# Editing a minibinder against a Y3-like glycan binding domain

Target sequence: MRVLLISCVITLGLFVRGTRAGCFGGNGQVLDCSAHIDPFCTTQTTAFAAGDTLHACYGQEGHRCDLMTQNLGTANTSKFNDCVTAMNLMQIQCNGMGGTFQVGNFLYTYDPNSPTCALLD

Starting binder: QSTYLERERPSKGPRGRAKYRVLLEVYLSFSKEQKEEFDRKADEIMDTAPEEEVDKKVRRLMKDIANQ

A model of the two together, with the target as the first chain:
């Protein structure tokens, strides 16, 4: 009985992409949001209550980058390095369309979108 | 360009979620100590203020810290 190692991207080891990551598909906006990763991840020092979502919107070229962190567990802090690693992975592996990736109890989102950010007022 | 930082916390009531939205560039311009003060006081507002007042109170907090 052969498990289909198909795809096992491979499995070798682990489905690195499949460890709670998922790329957005279809007609997603393609935009390079990488310049915003480090600035966004410096905001991770705040303590997250259970269920908190932290979201930065960066307007860019008539479009936007939505970068997000959500705490799916009990109160905790998100680590800068986990945030940066997750965001870079999605930027590289998702062909510019973005995605989500979970590290521990934190879900990170890298999401190029349209239109630009709403005005703050 | 419009750039913002938003934080949202699940509500225990039927009214929706406590949420605030502030200028990201102002937050990023804060010193480490100012960021820590903002984060701590914003967290208290998120936890204790009526949900419909959170955004206004946090925006006022940011202005107050920026004027120090």
């Amino acid at each position: 009985m052969r498990v289909l190692l198909i795809s096992c991207v491979i499995t070798l080891g682990l489905f690195v992409r499949g460890t709670r990551a998922g790329c957005f598909g279809g007609n997603g906006q393609v935009l390079d949001c990488s310049a915003h990763i480090d600035p966004f991840c410096t905001t991770q020092t705040t303590a997250f209550a259970a269920g908190d979502t932290l979201h930065a919107c960066y307007g860019q070229e008539g479009h936007r980058c939505d970068l997000m962190t959500q705490n799916l567990g009990t109160a905790n802090t998100s680590k800068f390095n986990d945030c940066v690693t997750a965001m870079n992975l999605m930027q590289i592996q998702c062909n510019g369309m973005g995605g989500t990736f979970q590290v521990g109890n934190f879900l990170y989102t890298y999401d190029p979108n349209s239109p630009t950010c709403a005005l703050l007022d | 360009q419009s750039t913002y930082l938003e934080r949202e916390r699940p509500s225990k009531g039927p009214r929706g979620r406590a949420k605030y939205r502030v200028l990201l560039e102002v937050y990023l311009s804060f010193s480490k100590e100012q960021k820590e003060e903002f984060d701590r006081k914003a967290d208290e507002i998120m936890d204790t203020a009526p949900e419909e007042e959170v955004d206004k109170k946090v925006r006022r907090l940011m202005k107050d810290i920026a004027n120090q």

The target is a glycan binding protein Y3-like domain-containing protein from Exidia glandulosa. The site centres on its Gly51–Gln60 strand, flanked by a helix bearing Thr43 and by loops, including Thr116–Leu120. The 68-residue binder pairs its first strand with this target strand.

All structures and binding outcomes here are model predictions, not laboratory measurements. Each step edits the incumbent, the best binder so far, and is compared with it.

## Step 1

The edits p.Asp39Tyr and p.Arg59Ile rank far worse. In the binder's second helix, Tyr39 still rests on target Thr46, as aspartate did. In the third, Ile59 loses arginine's contact with target Leu120. Either the added bulk or the shortened reach could be responsible.

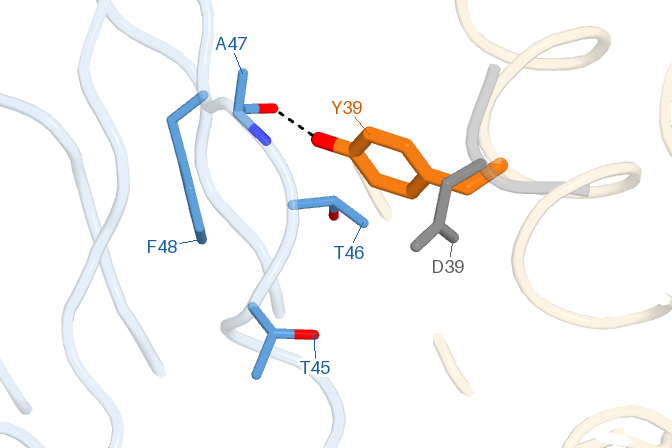
Binder p.Asp39Tyr near target Thr46 and Phe48, with the old side chain gray, the new one orange and target residues blue. Here and below, any dashes link polar atoms that lie close in one sampled model; the text counts only contacts that most of the models share.

## Step 2

With p.Tyr4Asn, p.Leu5Ile and p.Arg9Lys, the binder underperforms badly in silico and cannot be placed reliably. All three alter the pairing strand. In the incumbent, Tyr4 lies against target His55, Cys57 and Cys117, Leu5 against target Thr43, Leu54 and Ala56, and Arg9 forms a salt bridge with target Asp52.

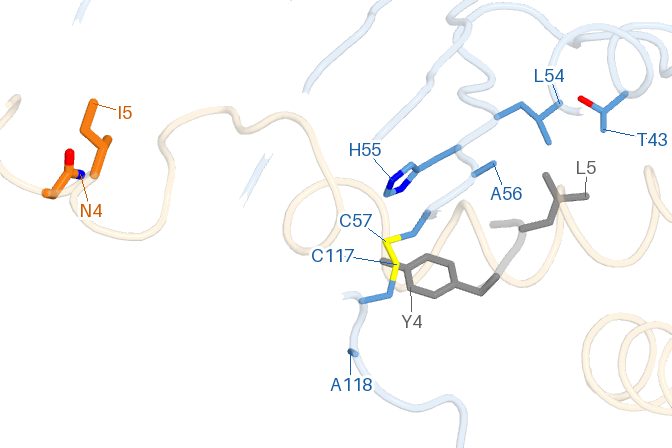
Binder p.Tyr4Asn and p.Leu5Ile, overlaid on the incumbent's pose, near target Leu54–Cys57.

## Step 3

Together, p.Leu5Ala and p.Glu8Gln are predicted to be very damaging. Gln8 keeps the backbone hydrogen bond to target Thr53, but Ala5 only grazes target Leu54–Ala56 and misses Thr43. Lost hydrophobic packing is the likelier cause.

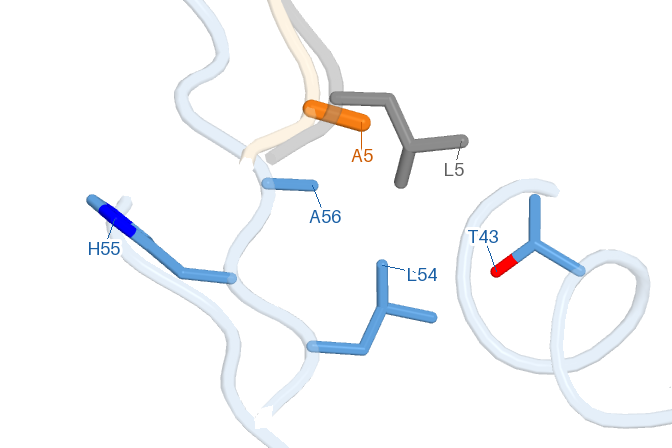
Binder p.Leu5Ala near target Thr43, Leu54 and Ala56.

## Step 4

The pair p.Ser2Ala and p.Asp39Ser ranks much worse. The binder's loop residue Ser2 had touched target Cys117 and Leu119, and its Asp39 target Thr46. Both side chains shrink, but without a dependable pose the cause stays open.

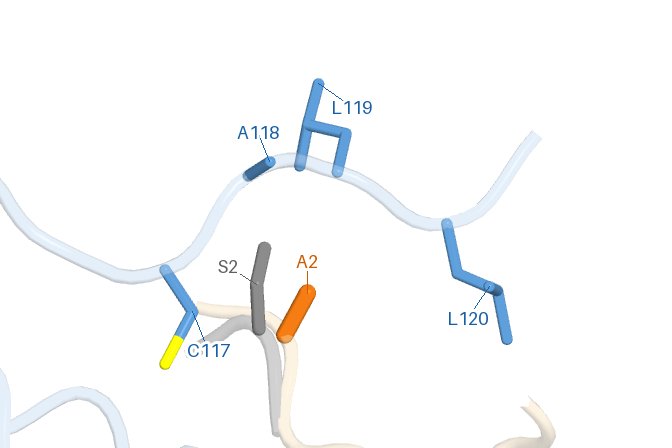
Binder p.Ser2Ala, overlaid on the incumbent's pose, near target Cys117–Leu120.

## Step 5

Combining p.Tyr4Ile, p.Val22Asn and p.Tyr27His gives a far worse rank and an uncertain pose. Besides removing the ring at binder position 4, this alters Tyr27, which met target Thr43 from the first helix. Second-strand Val22 only brushed target Leu120, so a polar replacement might act through the binder's own fold.

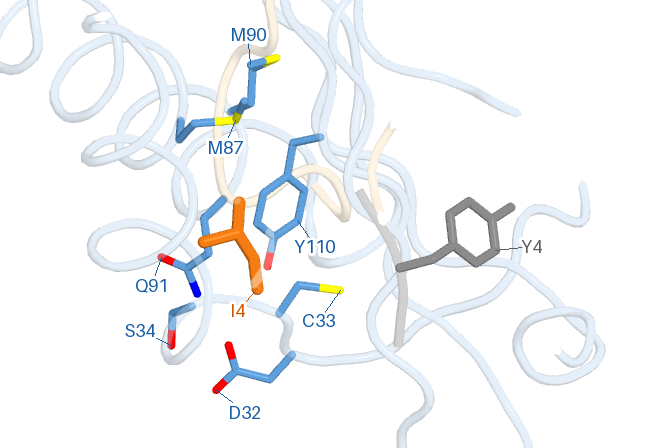
Binder p.Tyr4Ile, overlaid on the incumbent's pose, with target Asp32–Ser34, Met87 and Tyr110.

## Step 6

The variant with p.Tyr4Val and p.Leu5Ile underperforms heavily in silico. Val4 keeps the backbone bond to target Cys57 but trades tyrosine's packing for target Leu120, while Ile5 loses target Ala56. Branched side chains suit strands, yet this pair seems to cover the site less well, despite a new hydrogen bond from binder Gln1 to target Thr116.

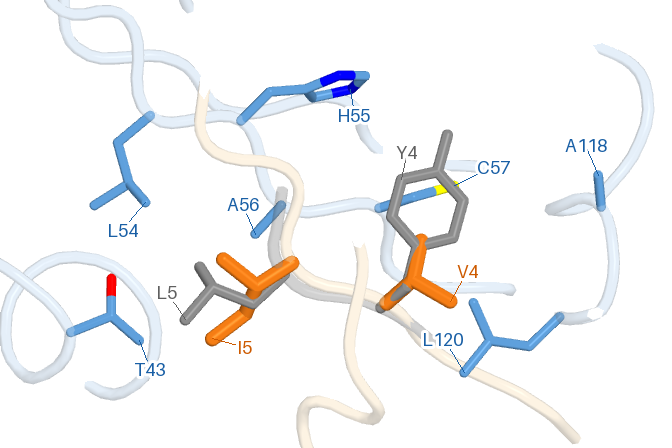
Binder p.Tyr4Val and p.Leu5Ile near target Leu54–Cys57 and Leu120.

## Step 7

The edits p.Ser2Asn and p.Thr3Ser are predicted to be advantageous, and this design becomes the incumbent. Asn2 retains target Leu119 but leaves Cys117. Where threonine leaned on target Tyr58, Ser3 hydrogen-bonds to the target's Gly59 backbone, plausibly securing this end of the pairing. Binder Gln1 also gains target Gln60, while binder Arg7 loses its bond to the target's Ala47 backbone.

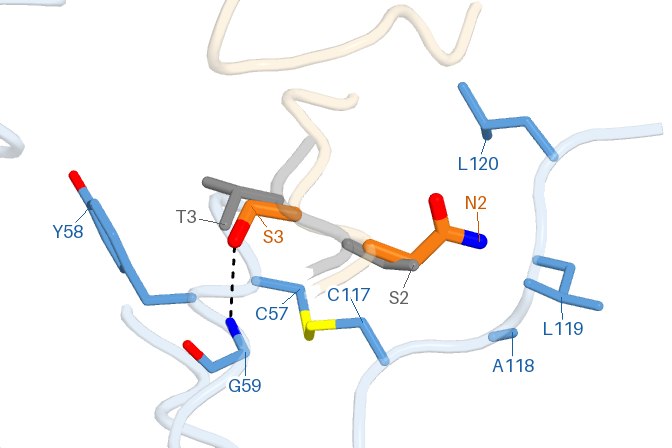
Binder p.Ser2Asn and p.Thr3Ser near target Tyr58, Gly59 and Leu119.

## Step 8

With p.Glu6Thr and p.Glu8Leu, the design ranks far worse and has no trustworthy pose. Both glutamates had paired through their backbones, with target His55 and Thr53 respectively. The replacements could in principle do the same, so these contacts do not explain the drop.

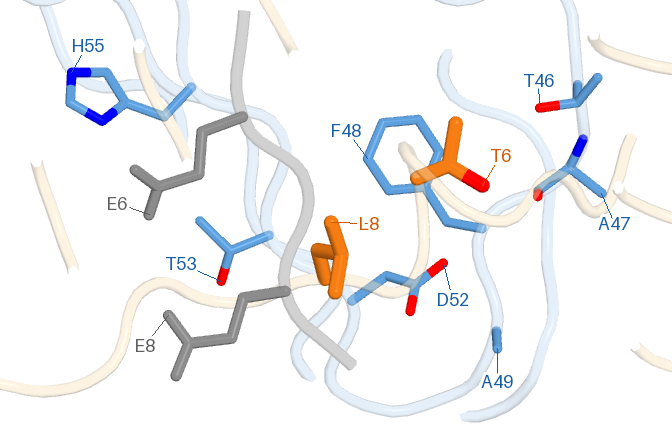
Binder p.Glu6Thr and p.Glu8Leu, overlaid on the incumbent's pose, near target Thr53 and His55.

## Step 9

Pairing p.Tyr4Ile with p.Arg17Ser is predicted to be highly damaging, and the pose is unresolved. Binder Arg17, in the second strand, had no consistent target contact. That makes the tyrosine a tempting suspect, but a residue outside the interface can still support the fold.

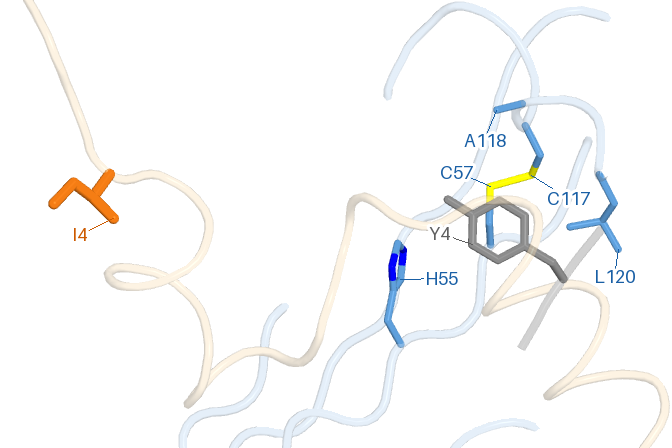
Binder p.Tyr4Ile, overlaid on the incumbent's pose, near target His55, Cys57 and Cys117.

## Step 10

The combination p.Tyr4Phe, p.Glu6Tyr and p.Leu24Phe ranks much worse, with no reliable placement. Binder position 4 loses only a hydroxyl, but bulky rings replace strand residue Glu6 and first-helix Leu24, which lay against target Tyr58. Crowding is one possibility.

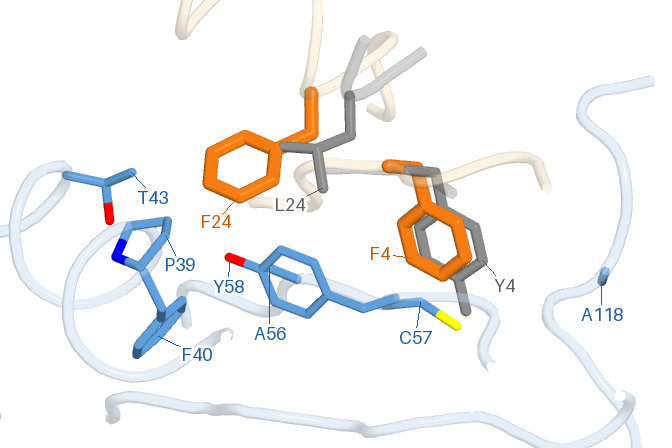
Binder p.Tyr4Phe and p.Leu24Phe near target Pro39, Cys57 and Tyr58.

## Step 11

A binder carrying p.Gln1Tyr, p.Tyr4Met and p.Arg9Ala underperforms severely in silico. Its pose is uncertain. Gln1 had touched target Gly59, Gln60 and Thr116; methionine lacks tyrosine's flat face; and alanine cannot form a salt bridge with target Asp52. Their effects cannot be separated.

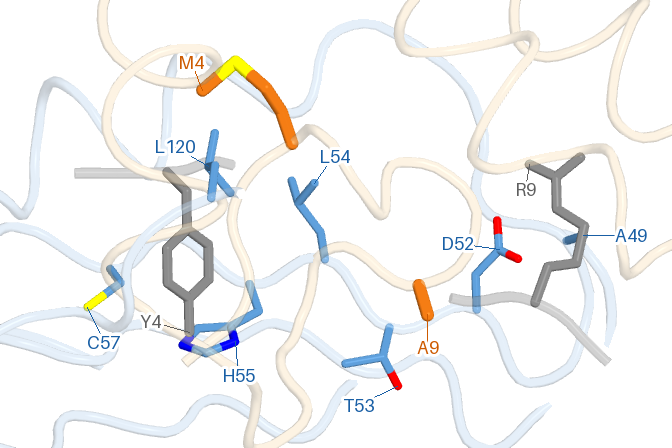
Binder p.Tyr4Met and p.Arg9Ala, overlaid on the incumbent's pose, near target Asp52 and His55.

## Step 12

The edits p.Tyr4Phe and p.Tyr27Leu rank worse. Phe4 preserves tyrosine's contacts, and Leu27, like its predecessor, only skims target Thr43. Elsewhere, binder Gln1 leaves target Gly59 and Gln60, while binder Arg59 gains target Leu120 and the Asp121 backbone. These mixed shifts offer no clear explanation.

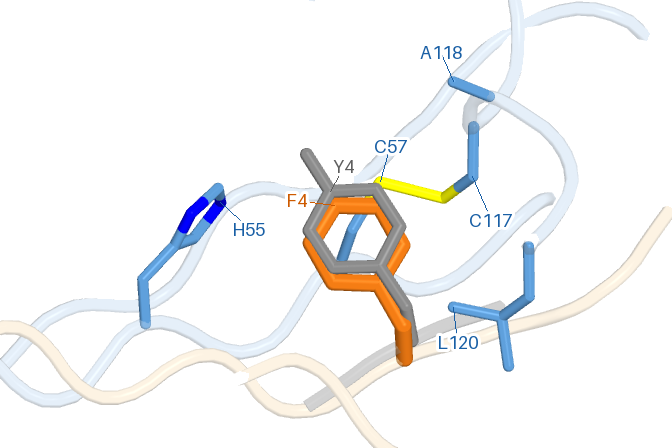
Binder p.Tyr4Phe near target His55, Cys57 and Cys117.

## Step 13

With p.Glu8Thr, p.Leu28Glu and p.Lys41Arg, the design outperforms the incumbent in silico and replaces it. Thr8 keeps the backbone bond to target Thr53, and threonine's preference for strands may help. First-helix Glu28 newly brushes target Pro39 and Tyr58, while second-helix position 41 still has no steady partner. Such small contact changes leave the gain unassigned.

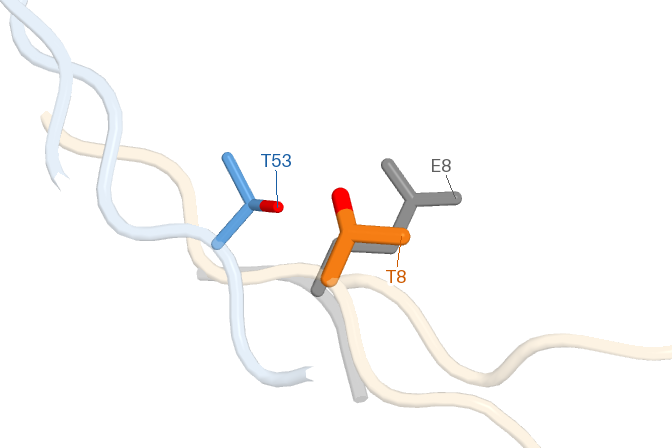
Binder p.Glu8Thr beside target Thr53.

## Step 14

The set p.Ser3Asn, p.Tyr4Phe and p.Arg9Asp is predicted to be damaging. Asn3 keeps the bond to target Gly59 and adds packing on Cys57 and Tyr58. Phe4 matches tyrosine's contacts, which now include target Ala118 and Leu119. Asp9, however, replaces a salt bridge with a negative charge beside target Asp52, so repulsion is a reasonable inference.

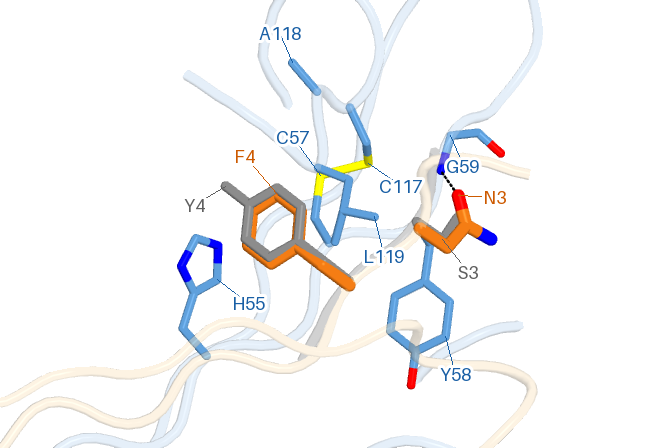
Binder p.Ser3Asn and p.Tyr4Phe near target Cys57–Gly59 and Cys117.

## Step 15

Introducing p.Gln1Leu and p.Tyr4Phe gives a far worse rank and no credible pose. Binder Gln1 had rested on target Gly59. Since phenylalanine can reproduce tyrosine's contacts, the hydrophobic N-terminus is suspect, though the lost hydroxyl may also matter.

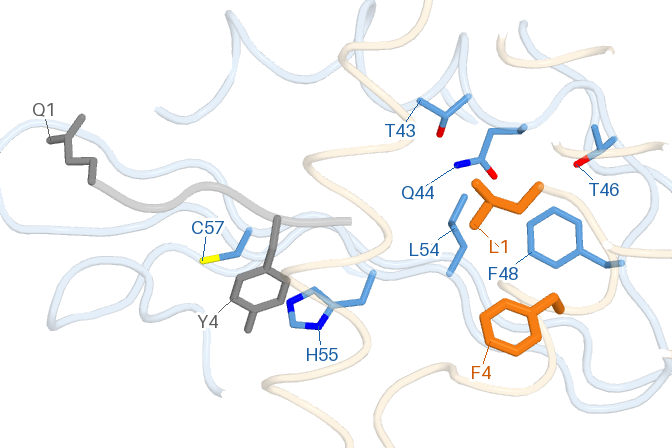
Binder p.Gln1Leu and p.Tyr4Phe, overlaid on the incumbent's pose, with target Thr43, Phe48 and His55.

## Step 16

The edits p.Arg7Thr, p.Arg9Leu and p.Asp39Thr underperform greatly in silico, leaving the pose in doubt. Both arginines had formed salt bridges with target Asp52, and binder Asp39 had touched target Thr46. Removing both positive partners of that aspartate is a plausible cause.

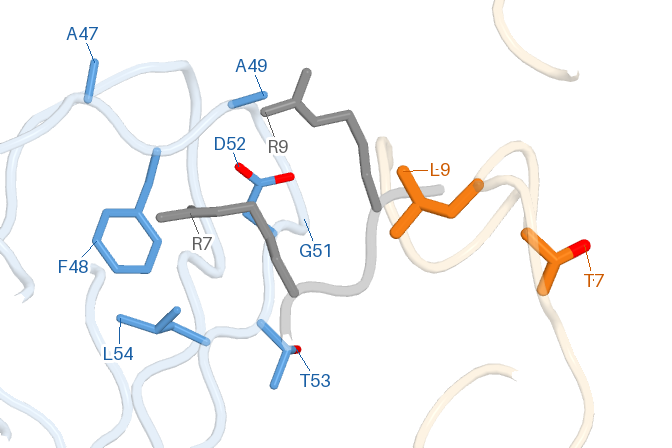
Binder p.Arg7Thr and p.Arg9Leu, overlaid on the incumbent's pose, near target Asp52 and Leu54.

## Step 17

Together, p.Ser3Met and p.Tyr4Ile are predicted to be tolerated, ranking about level with the incumbent, which stays. Met3 exchanges the bond to target Gly59 for packing on Tyr58. Ile4 keeps the backbone bond to target Cys57 but swaps tyrosine's packing for target Leu120, which binder Leu23 and Arg59 also reach. Binder Leu5 loses target Ala56, and binder Arg21 loses target Ala118 and Leu119. The new packing may offset the losses, so the ring is not indispensable in this setting.

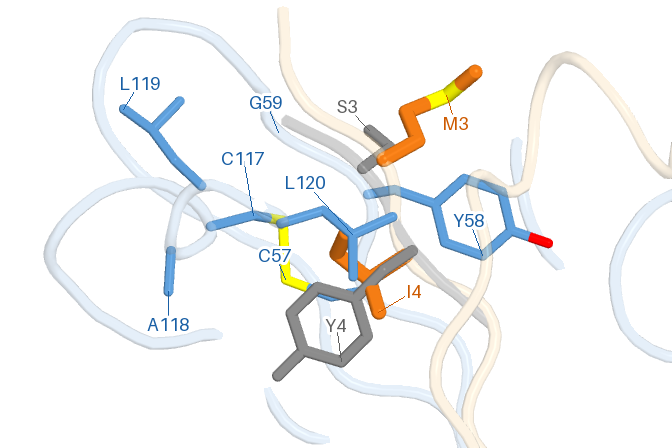
Binder p.Ser3Met and p.Tyr4Ile near target Tyr58 and Leu120.

## The best design

The design from step 13 carries p.Ser2Asn, p.Thr3Ser, p.Glu8Thr, p.Leu28Glu and p.Lys41Arg. It ranks far better than the start, with a confidently predicted interface.

Its sequence: QNSYLERTRPSKGPRGRAKYRVLLEVYESFSKEQKEEFDRRADEIMDTAPEEEVDKKVRRLMKDIANQ

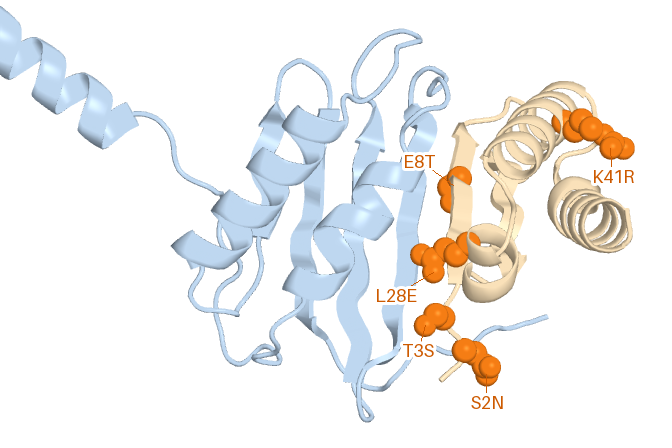
The final complex, with the target pale blue, the binder pale orange and side chains changed from the start as orange spheres.

## What this target wants

The predictions favor a strand whose positions 4, 6 and 8 pair with the backbone of target Cys57, His55 and Thr53. Tyrosine at 4 is the best-supported choice, spanning target His55, Cys57 and Cys117–Leu119, although isoleucine is tolerated alongside binder Met3. They also favor leucine at 5 against target Leu54 and Ala56, and arginines at 7 and 9 facing target Asp52.

Around this core, the best design uses a polar N-terminus, with Ser3 bonding to target Gly59, and strand-friendly threonine at 8. Binder Arg21 and Leu23 meet target Leu119, while binder Leu24, Tyr27 and Asp39 rest on target Tyr58, Thr43 and Thr46 respectively.

The predictions argue against shrinking position 5, removing the positive charges near target Asp52 or placing an acid at 9. Even the conservative phenylalanine at 4 appears only in worse-ranking designs. Every step combines edits, so each preference for a single residue remains an inference.